# Substitutions in a minibinder against a bacterial thioesterase

The target is a bacterial thioesterase: MKITPKKINAFMLFKLPLGYLSGMRVKELDNQKCVVTIKHRWMNQNPFNSMFWAAQGMAAEMSTGVLVMQAIENSKKKVSMLVTHQDGNFFKKATGKIVFTCNNGNEIKDAIEKSAETKEGQVVNLVAEGVNSDGVVVSNFTFQWSLKVKS

The starting minibinder is: NREKLIRELNFTRMLIPQAKQLIEITKALIKANEGGSGETLYILNDILDFFREFHETEKDLDEMIEAEIAAQ

This is the structural model for those sequences.
Amino acid sequence: MKITPKKINAFMLFKLPLGYLSGMRVKELDNQKCVVTIKHRWMNQNPFNSMFWAAQGMAAEMSTGVLVMQAIENSKKKVSMLVTHQDGNFFKKATGKIVFTCNNGNEIKDAIEKSAETKEGQVVNLVAEGVNSDGVVVSNFTFQWSLKVKS
Amino acid sequence: NREKLIRELNFTRMLIPQAKQLIEITKALIKANEGGSGETLYILNDILDFFREFHETEKDLDEMIEAEIAAQ
């Protein structure tokens, strides 16, 4: 089954309603890159008239998680997936439309292949950078994903 | 299976006209508040954008389920 932005957004509506309600949307997906957008709006605001930090973190994580889901689908193997650590840096207020991009698709593919070969879990660190409409980096996040091929 | 897909399609088709109704209600609220508080209009326009997105997602889902049924 081919994973597409439309399929993920429809999946999000029913299986991750917090993401959908907050305005998180997958916009682009290829084998190496996932682009997730989230617009500052009433539902995801903080008390200081900008986007709540957790809404940024969620959109950033989605850009990494979609690449993981795609890599698992392409592998045609049963693979467990879990975020085990995260960190984030906030540089500017997040207002307007924020674009989170993860480019680590190849690292995920390699981790799955190694897990299949060794029959052990593998850890991959995936980076998502949030950029506003002026091209300014407002935040970045690193997510540690634990992946293990199940026989 | 086909039965599960048909149930999902029926549920989706039930929601599409409700999304359209919510869009129209929100438009009417915006019109009723013209000349009013800027904050009220800001919130209502955000809600309108959300319902439009929701309506589009439901239409996309209808198409995807239909295509999957046709491939059975």
């Amino acid at each position: 089954m081919k994973i597409t932005p439309k399929k993920i957004n429809a999946f999000m509506l029913f299986k991750l309603p917090l993401g959908y309600l907050s305005g998180m949307r997958v916009k682009e997906l290829d084998n190496q890159k996932c682009v997730v957008t989230i617009k500052h709006r009433w539902m995801n605001q903080n008390p200081f008239n900008s986007m709540f930090w957790a809404a940024q973190g969620m959109a950033a994580e989605m850009s990494t998680g979609v690449l993981v889901m795609q890599a698992i689908e392409n592998s045609k193997k049963k693979v467990s997936m879990l975020v085990t650590h995260q960190d984030g840096n906030f540089f500017k207020k997040a207002t307007g439309k924020i674009v989170f991009t993860c480019n680590n698709g190849n690292e995920i593919k390699d981790a799955i292949e190694k897990s299949a070969e060794t029959k052990e879990g593998q850890v991959v660190n995936l980076v998502a950078e949030g950029v506003n409409s002026d091209g300014v980096v407002v935040s970045n996040f690193t997510f540690q994903w634990s992946l293990k091929v199940k026989s | 299976n086909r039965e599960k897909l048909i149930r999902e399609l029926n549920f989706t088709r039930m929601l599409i006209p409700q999304a359209k109704q919510l869009i129209e209600i929100t438009k009417a609220l915006i019109k009723a508040n013209e000349g009013g508080s800027g904050e009220t209009l800001y919130i209502l326009n955000d809600i309108l954008d959300f319902f439009r997105e929701f309506h589009e997602t439901e239409k996309d889902l209808d198409e995807m389920i239909e295509a999957e049924i046709a491939a059975q």

Every structure and binding effect described here is computed, not measured.

## D to M at position 46, E to Y at position 53, E to V at position 58

Is predicted binding preserved when these substitutions enter the starting design, the first template?

Result: No, it is greatly reduced, and the template stays. Binder D46 originally lies against target R41 and hydrogen-bonds to the backbone of target W42, while binder E53 forms salt bridges with target R25 and R41. Binder E58 has no stable contact. The candidate cannot be placed reliably; losing the acids that face the arginines is a plausible cause, but no substitution is isolated.

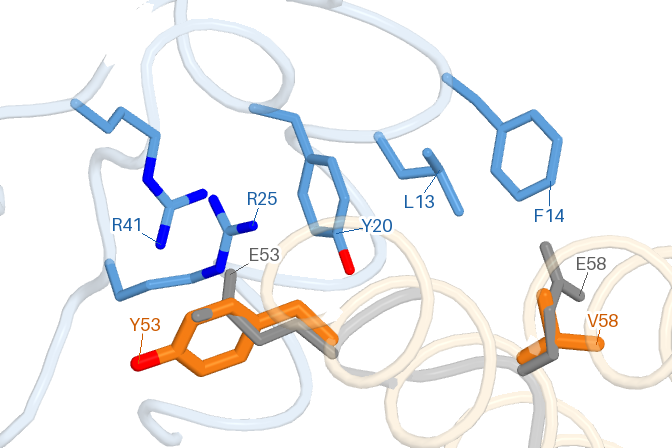
E to Y at position 53 and E to V at position 58, overlaid on the template's pose, with old side chains gray, new ones orange and target L13, F14, Y20, R25 and R41 blue. These views use one predicted model apiece and draw its polar contacts as dashes; the text counts only contacts that most of the models share.

## F to V at position 11, I to T at position 43, T to N at position 57

Do these substitutions reduce predicted binding?

Result: Yes, they reduce it, so none is kept. In the template, F11 grazes target F14, I43 rests on target W42, and T57 sits against target A10 and Y20, hydrogen-bonding to the latter. The candidate's binding mode is uncertain, and any of the three could contribute.

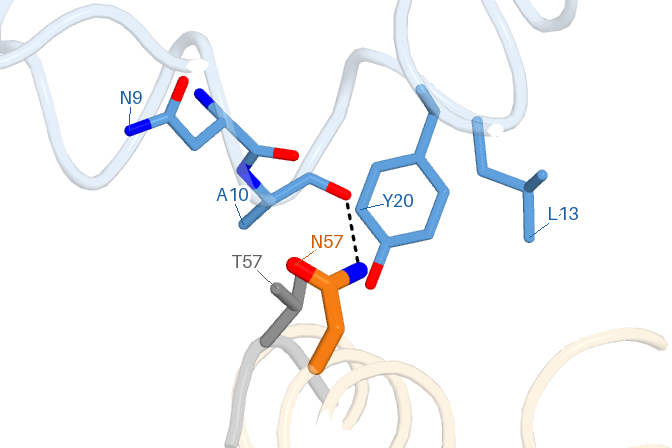
T to N at position 57, with target N9, A10, L13 and Y20.

## I to Y at position 43

What does tyrosine here do to the binder's predicted affinity?

Result: It lowers it, and I43 stays. The isoleucine offers a compact nonpolar surface to target W42. Tyrosine may be too bulky there, though no dependable model shows where it goes.

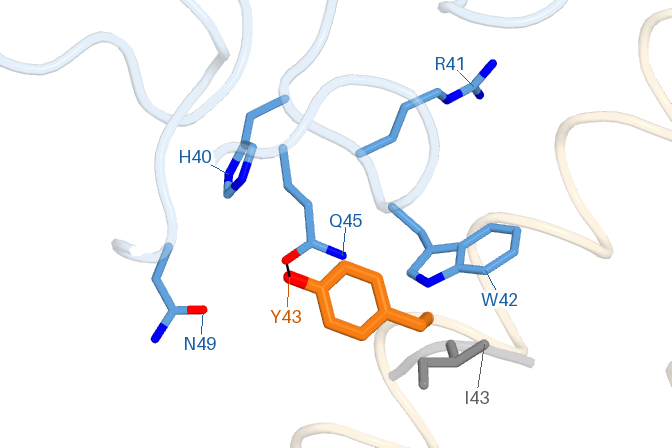
I to Y at position 43, with target H40, R41, W42 and Q45.

## F to I at position 11

Is predicted binding enhanced in this candidate?

Result: No, it is diminished, and F11 stays. This first-helix residue only brushes target F14, and the candidate's placement is unclear, so the contacts do not explain the decline.

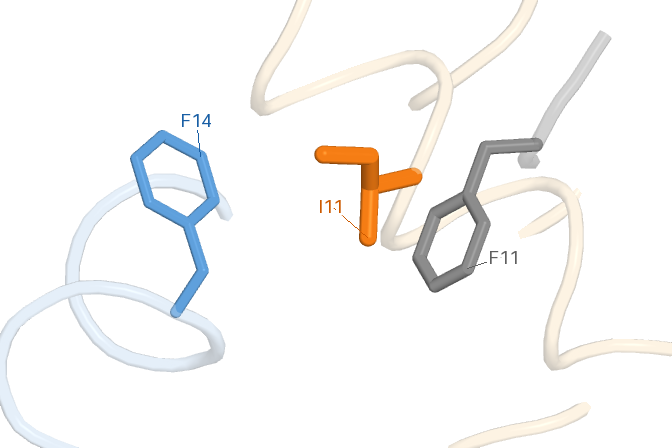
F to I at position 11, with target F14.

## I to T at position 47, D to L at position 49, E to L at position 58

Does this combination favour or disfavour modelled binding?

Result: It does neither, so the template is unchanged. Binder position 49 loses its salt bridge to target K39, L58 grazes target L13 and F14, and position 47 has no stable contact before or after. Target R41 also switches its salt bridge from binder E53 to D46. Gains and losses may be cancelling.

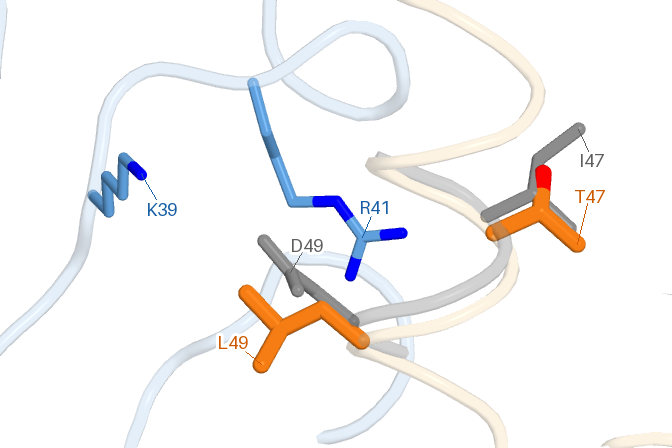
D to L at position 49 and I to T at position 47, with target K39 and R41.

## E to Q at position 53

Should I expect glutamine here to boost binding?

Result: No, expect a decline; E53 stays. It pairs with target R25 and R41 and shares a backbone hydrogen bond with target Y20. The candidate yields no trustworthy complex, but glutamine is similar in size and neutral, which suggests that the charge matters.

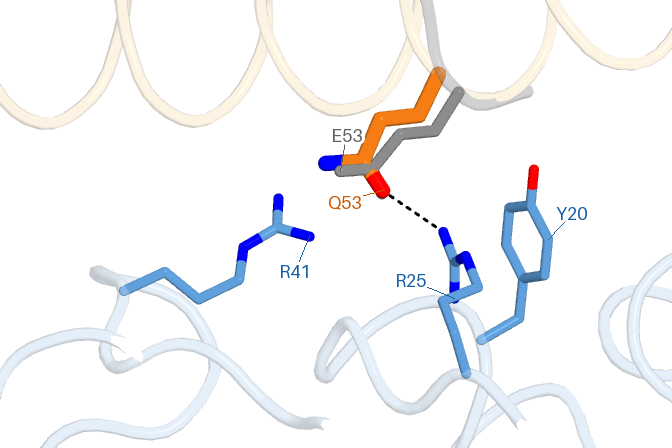
E to Q at position 53, with target Y20, R25 and R41.

## T to V at position 57

Is predicted binding preserved with valine here?

Result: No, it is sharply reduced, and T57 stays. Threonine fits against target A10 and Y20 and hydrogen-bonds to that tyrosine. Valine has nearly the same shape but no hydroxyl, so the missing bond is the likely cause, although the candidate's own contacts are unresolved.

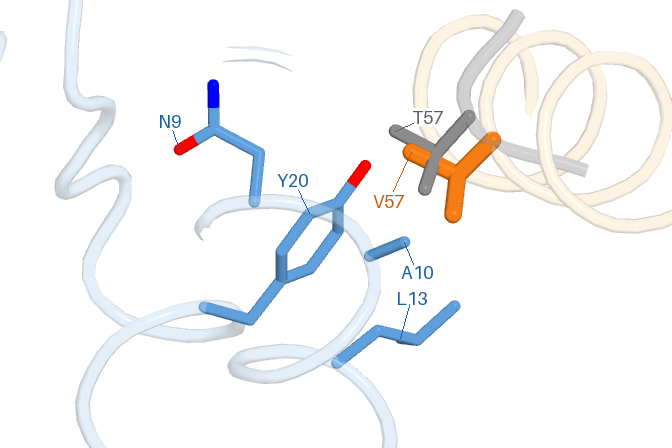
T to V at position 57, with target N9, A10, L13 and Y20.

## F to E at position 50

Does glutamate here reduce computed binding?

Result: Yes, it does, and the template keeps F50. Its ring lies on target Y20 and L21, a largely nonpolar patch where burying a charge would probably be costly. No reliable placement of the candidate is available to confirm this.

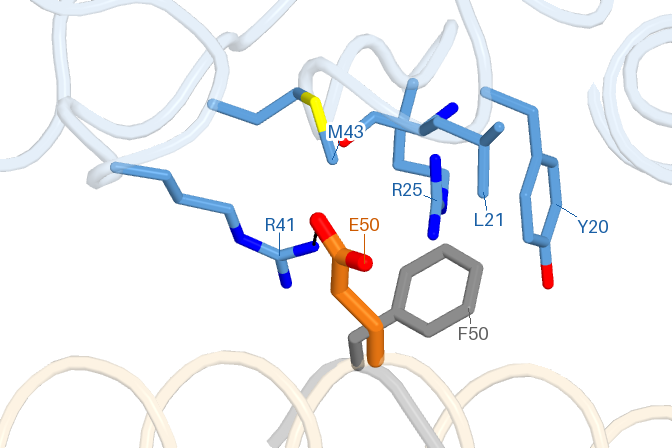
F to E at position 50, with target Y20, L21, R25, R41 and M43.

## M to L at position 64

What does leucine here do to predicted affinity?

Result: Nothing meaningful, so M64 stays. Both side chains rest against target K6 and K7, whose long hydrocarbon stems seem to accept either nonpolar partner.

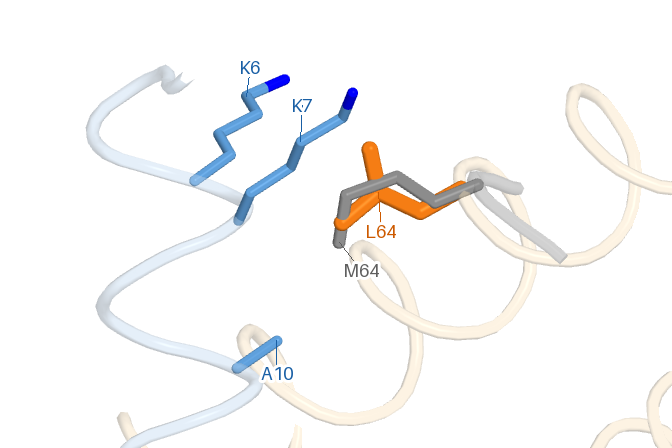
M to L at position 64, with target K6, K7 and A10.

## E to L at position 58

Is predicted binding enhanced by this substitution alone?

Result: Yes, greatly, and the candidate becomes the template. Where glutamate has no lasting contact, leucine lightly touches target L13 and F14. Binder I47 now meets target W42, and binder D46 gains a salt bridge and a backbone hydrogen bond with target R41. Replacing a charge beside a hydrophobic patch may help the whole second helix settle. The two accompanying substitutions apparently mask this benefit in the earlier combination.

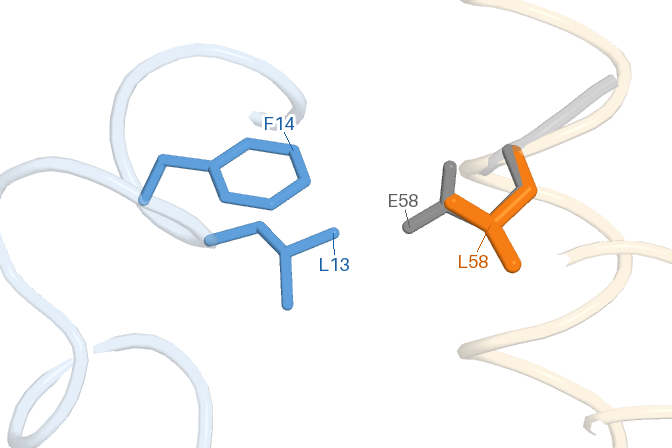
E to L at position 58, with target L13 and F14.

## D to Y at position 60

Does tyrosine here favour or disfavour modelled binding?

Result: It strongly disfavours it, and D60 stays. Tyrosine spreads over target K6, K7 and A10 but gives up aspartate's salt bridge to K6. Other contacts disappear too, including that of binder I47 with target W42. The ring seems a poor trade for the charge and may shift the helix.

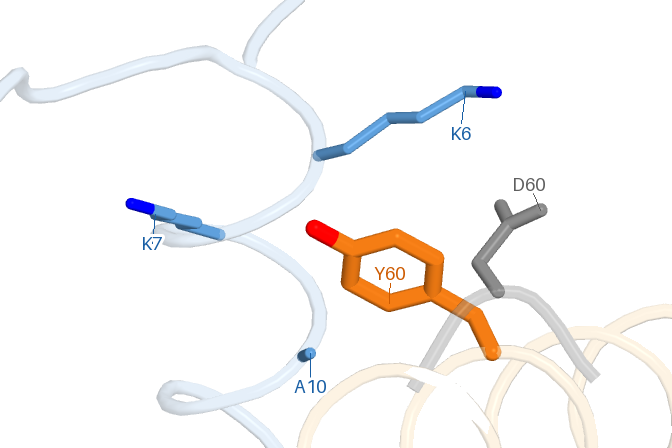
D to Y at position 60, with target K6, K7 and A10.

## F to M at position 50

Should I expect methionine here to boost binding?

Result: No, expect essentially no change; the template stands. Methionine keeps the contact with target L21 but loses target Y20, while binder D46 gains a hydrogen bond to the backbone of target M43. An aromatic ring appears dispensable if the side chain remains nonpolar.

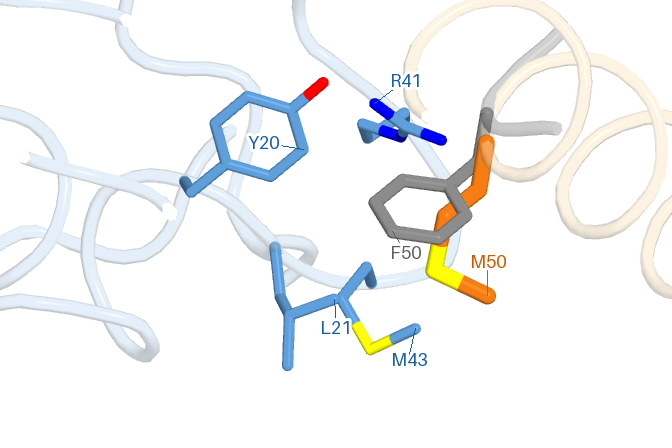
F to M at position 50, with target Y20, L21, R41 and M43.

## Y to E at position 42, T to M at position 57, L to V at position 58

Is predicted binding preserved in this candidate?

Result: No, it is greatly reduced, and nothing carries forward. Binder Y42 rests on target W42 and hydrogen-bonds to its backbone; glutamate does neither. Binder M57 touches target A10, L13 and Y20 but lacks threonine's hydrogen bond, and the shorter V58 no longer reaches target L13 and F14. Binder D46 also loses its salt bridge to target R41. Each substitution's share is unknown.

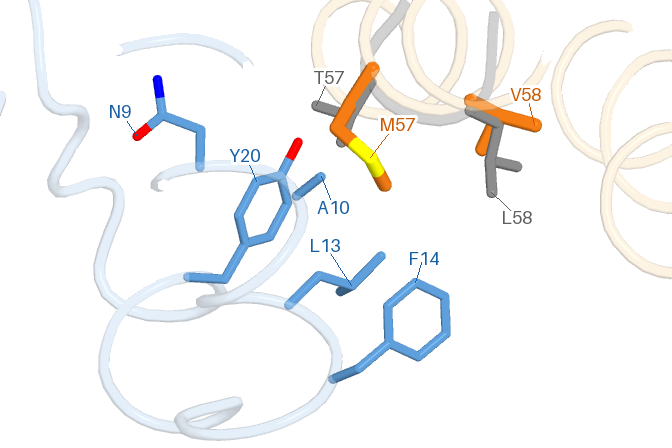
T to M at position 57 and L to V at position 58, with target A10, L13, F14 and Y20.

## Q to K at position 18, D to L at position 49, F to I at position 50

Do these substitutions reduce predicted binding?

Result: No, they increase it, and all three enter the template. Binder position 49 trades a faint contact with target K39 for packing against target R41. Position 50 moves from target Y20 and L21 to target M43, whose backbone gains a hydrogen bond with binder D46. Position 18 has no stable target contact either way. Better nonpolar packing may explain the gain, but no single substitution can be credited.

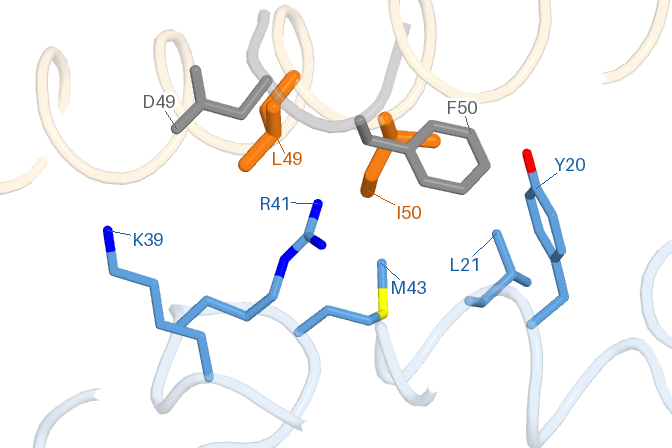
F to I at position 50 and D to L at position 49, with target Y20, L21, K39, R41 and M43.

## I to T at position 47

What does this substitution alone do to computed affinity?

Result: It lowers it, so I47 stays. Isoleucine now sits against target W42, which the smaller, more polar threonine only skims. The tryptophan appears to need fuller hydrophobic cover.

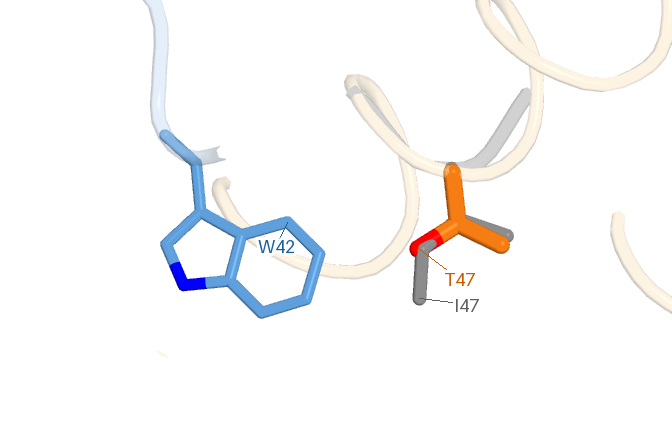
I to T at position 47, with target W42.

## F to I at position 54

Is predicted binding enhanced by isoleucine here?

Result: Yes, it is, and this becomes the template. Isoleucine retains phenylalanine's contact with target L13 and the backbone hydrogen bond with target Y20, and adds packing against that tyrosine. Binder L58 settles onto target L13 and F14, and binder L15 reaches target F14. The smaller side chain may let its neighbours draw closer.

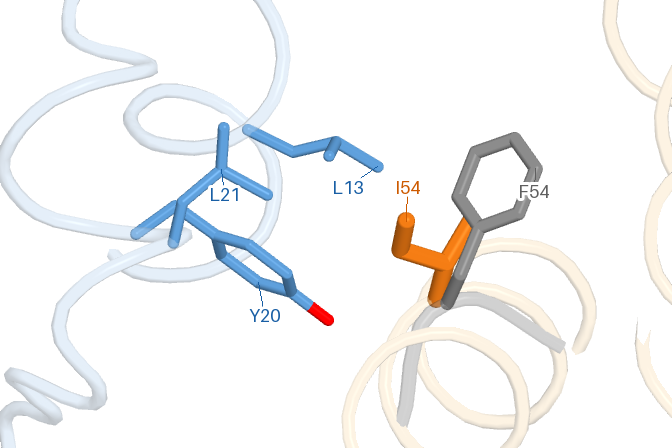
F to I at position 54, with target L13, Y20 and L21.

## F to V at position 11, D to Y at position 46, L to W at position 49

Does this combination favour or disfavour modelled binding?

Result: It strongly disfavours it, and the template stands. Binder D46 forms a salt bridge with target R41 and hydrogen-bonds to the target backbone at W42 and M43. Binder L49 also leans on R41, while binder F11 grazes target F14. Two large rings could disrupt the network at this loop, but the candidate has no reliable placement and the three effects cannot be separated.

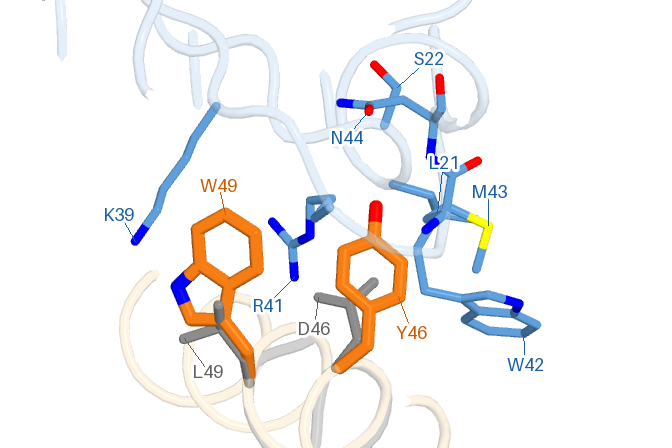
D to Y at position 46 and L to W at position 49, overlaid on the template's pose, with target K39, R41, W42 and M43.

## What does this target want from a binder?

The best design overall is: NREKLIRELNFTRMLIPKAKQLIEITKALIKANEGGSGETLYILNDILLIFREIHETLKDLDEMIEAEIAAQ

It carries Q to K at position 18, D to L at position 49, F to I at positions 50 and 54, and E to L at position 58. Its predicted binding is far better than the starting design's, and its interface is modelled with confidence.

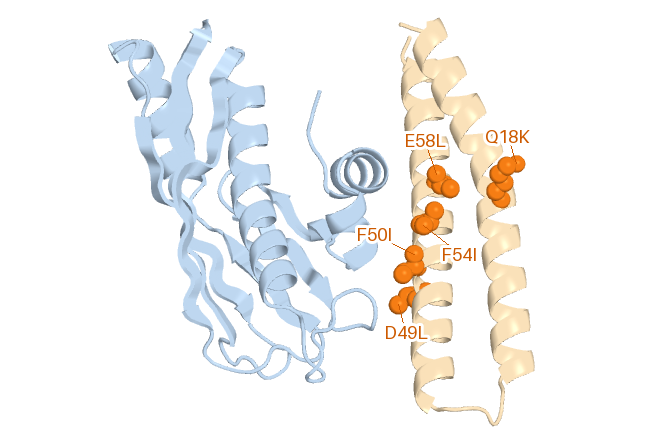
The final complex, with the target pale blue, the binder pale orange and side chains that differ from the start as orange spheres.

The predictions favour an interface carried by the binder's second helix, with a few precise polar anchors. These are aspartate at 46 for the target's R41 to M43 loop, glutamate at 53 for target R25 and R41, and threonine at 57 to hydrogen-bond with target Y20. Aspartate is also preferred to tyrosine at 60, beside target K6, although the final model shows only packing there.

Around these anchors, they favour nonpolar side chains: isoleucines at 43 and 47, which join binder Y42 on target W42, isoleucine at 54 on target L13 and Y20, and leucine at 58 on target L13 and F14. Binder L49 and I50 are supported as part of a group with K18. Position 64 accepts methionine or leucine, and position 11 does best with phenylalanine among the residues tried.

The predictions argue against removing the anchors' charges or hydroxyl, putting tyrosine at 43 or threonine at 47, and placing glutamate at 50 or 58, beside the target's hydrophobic surface.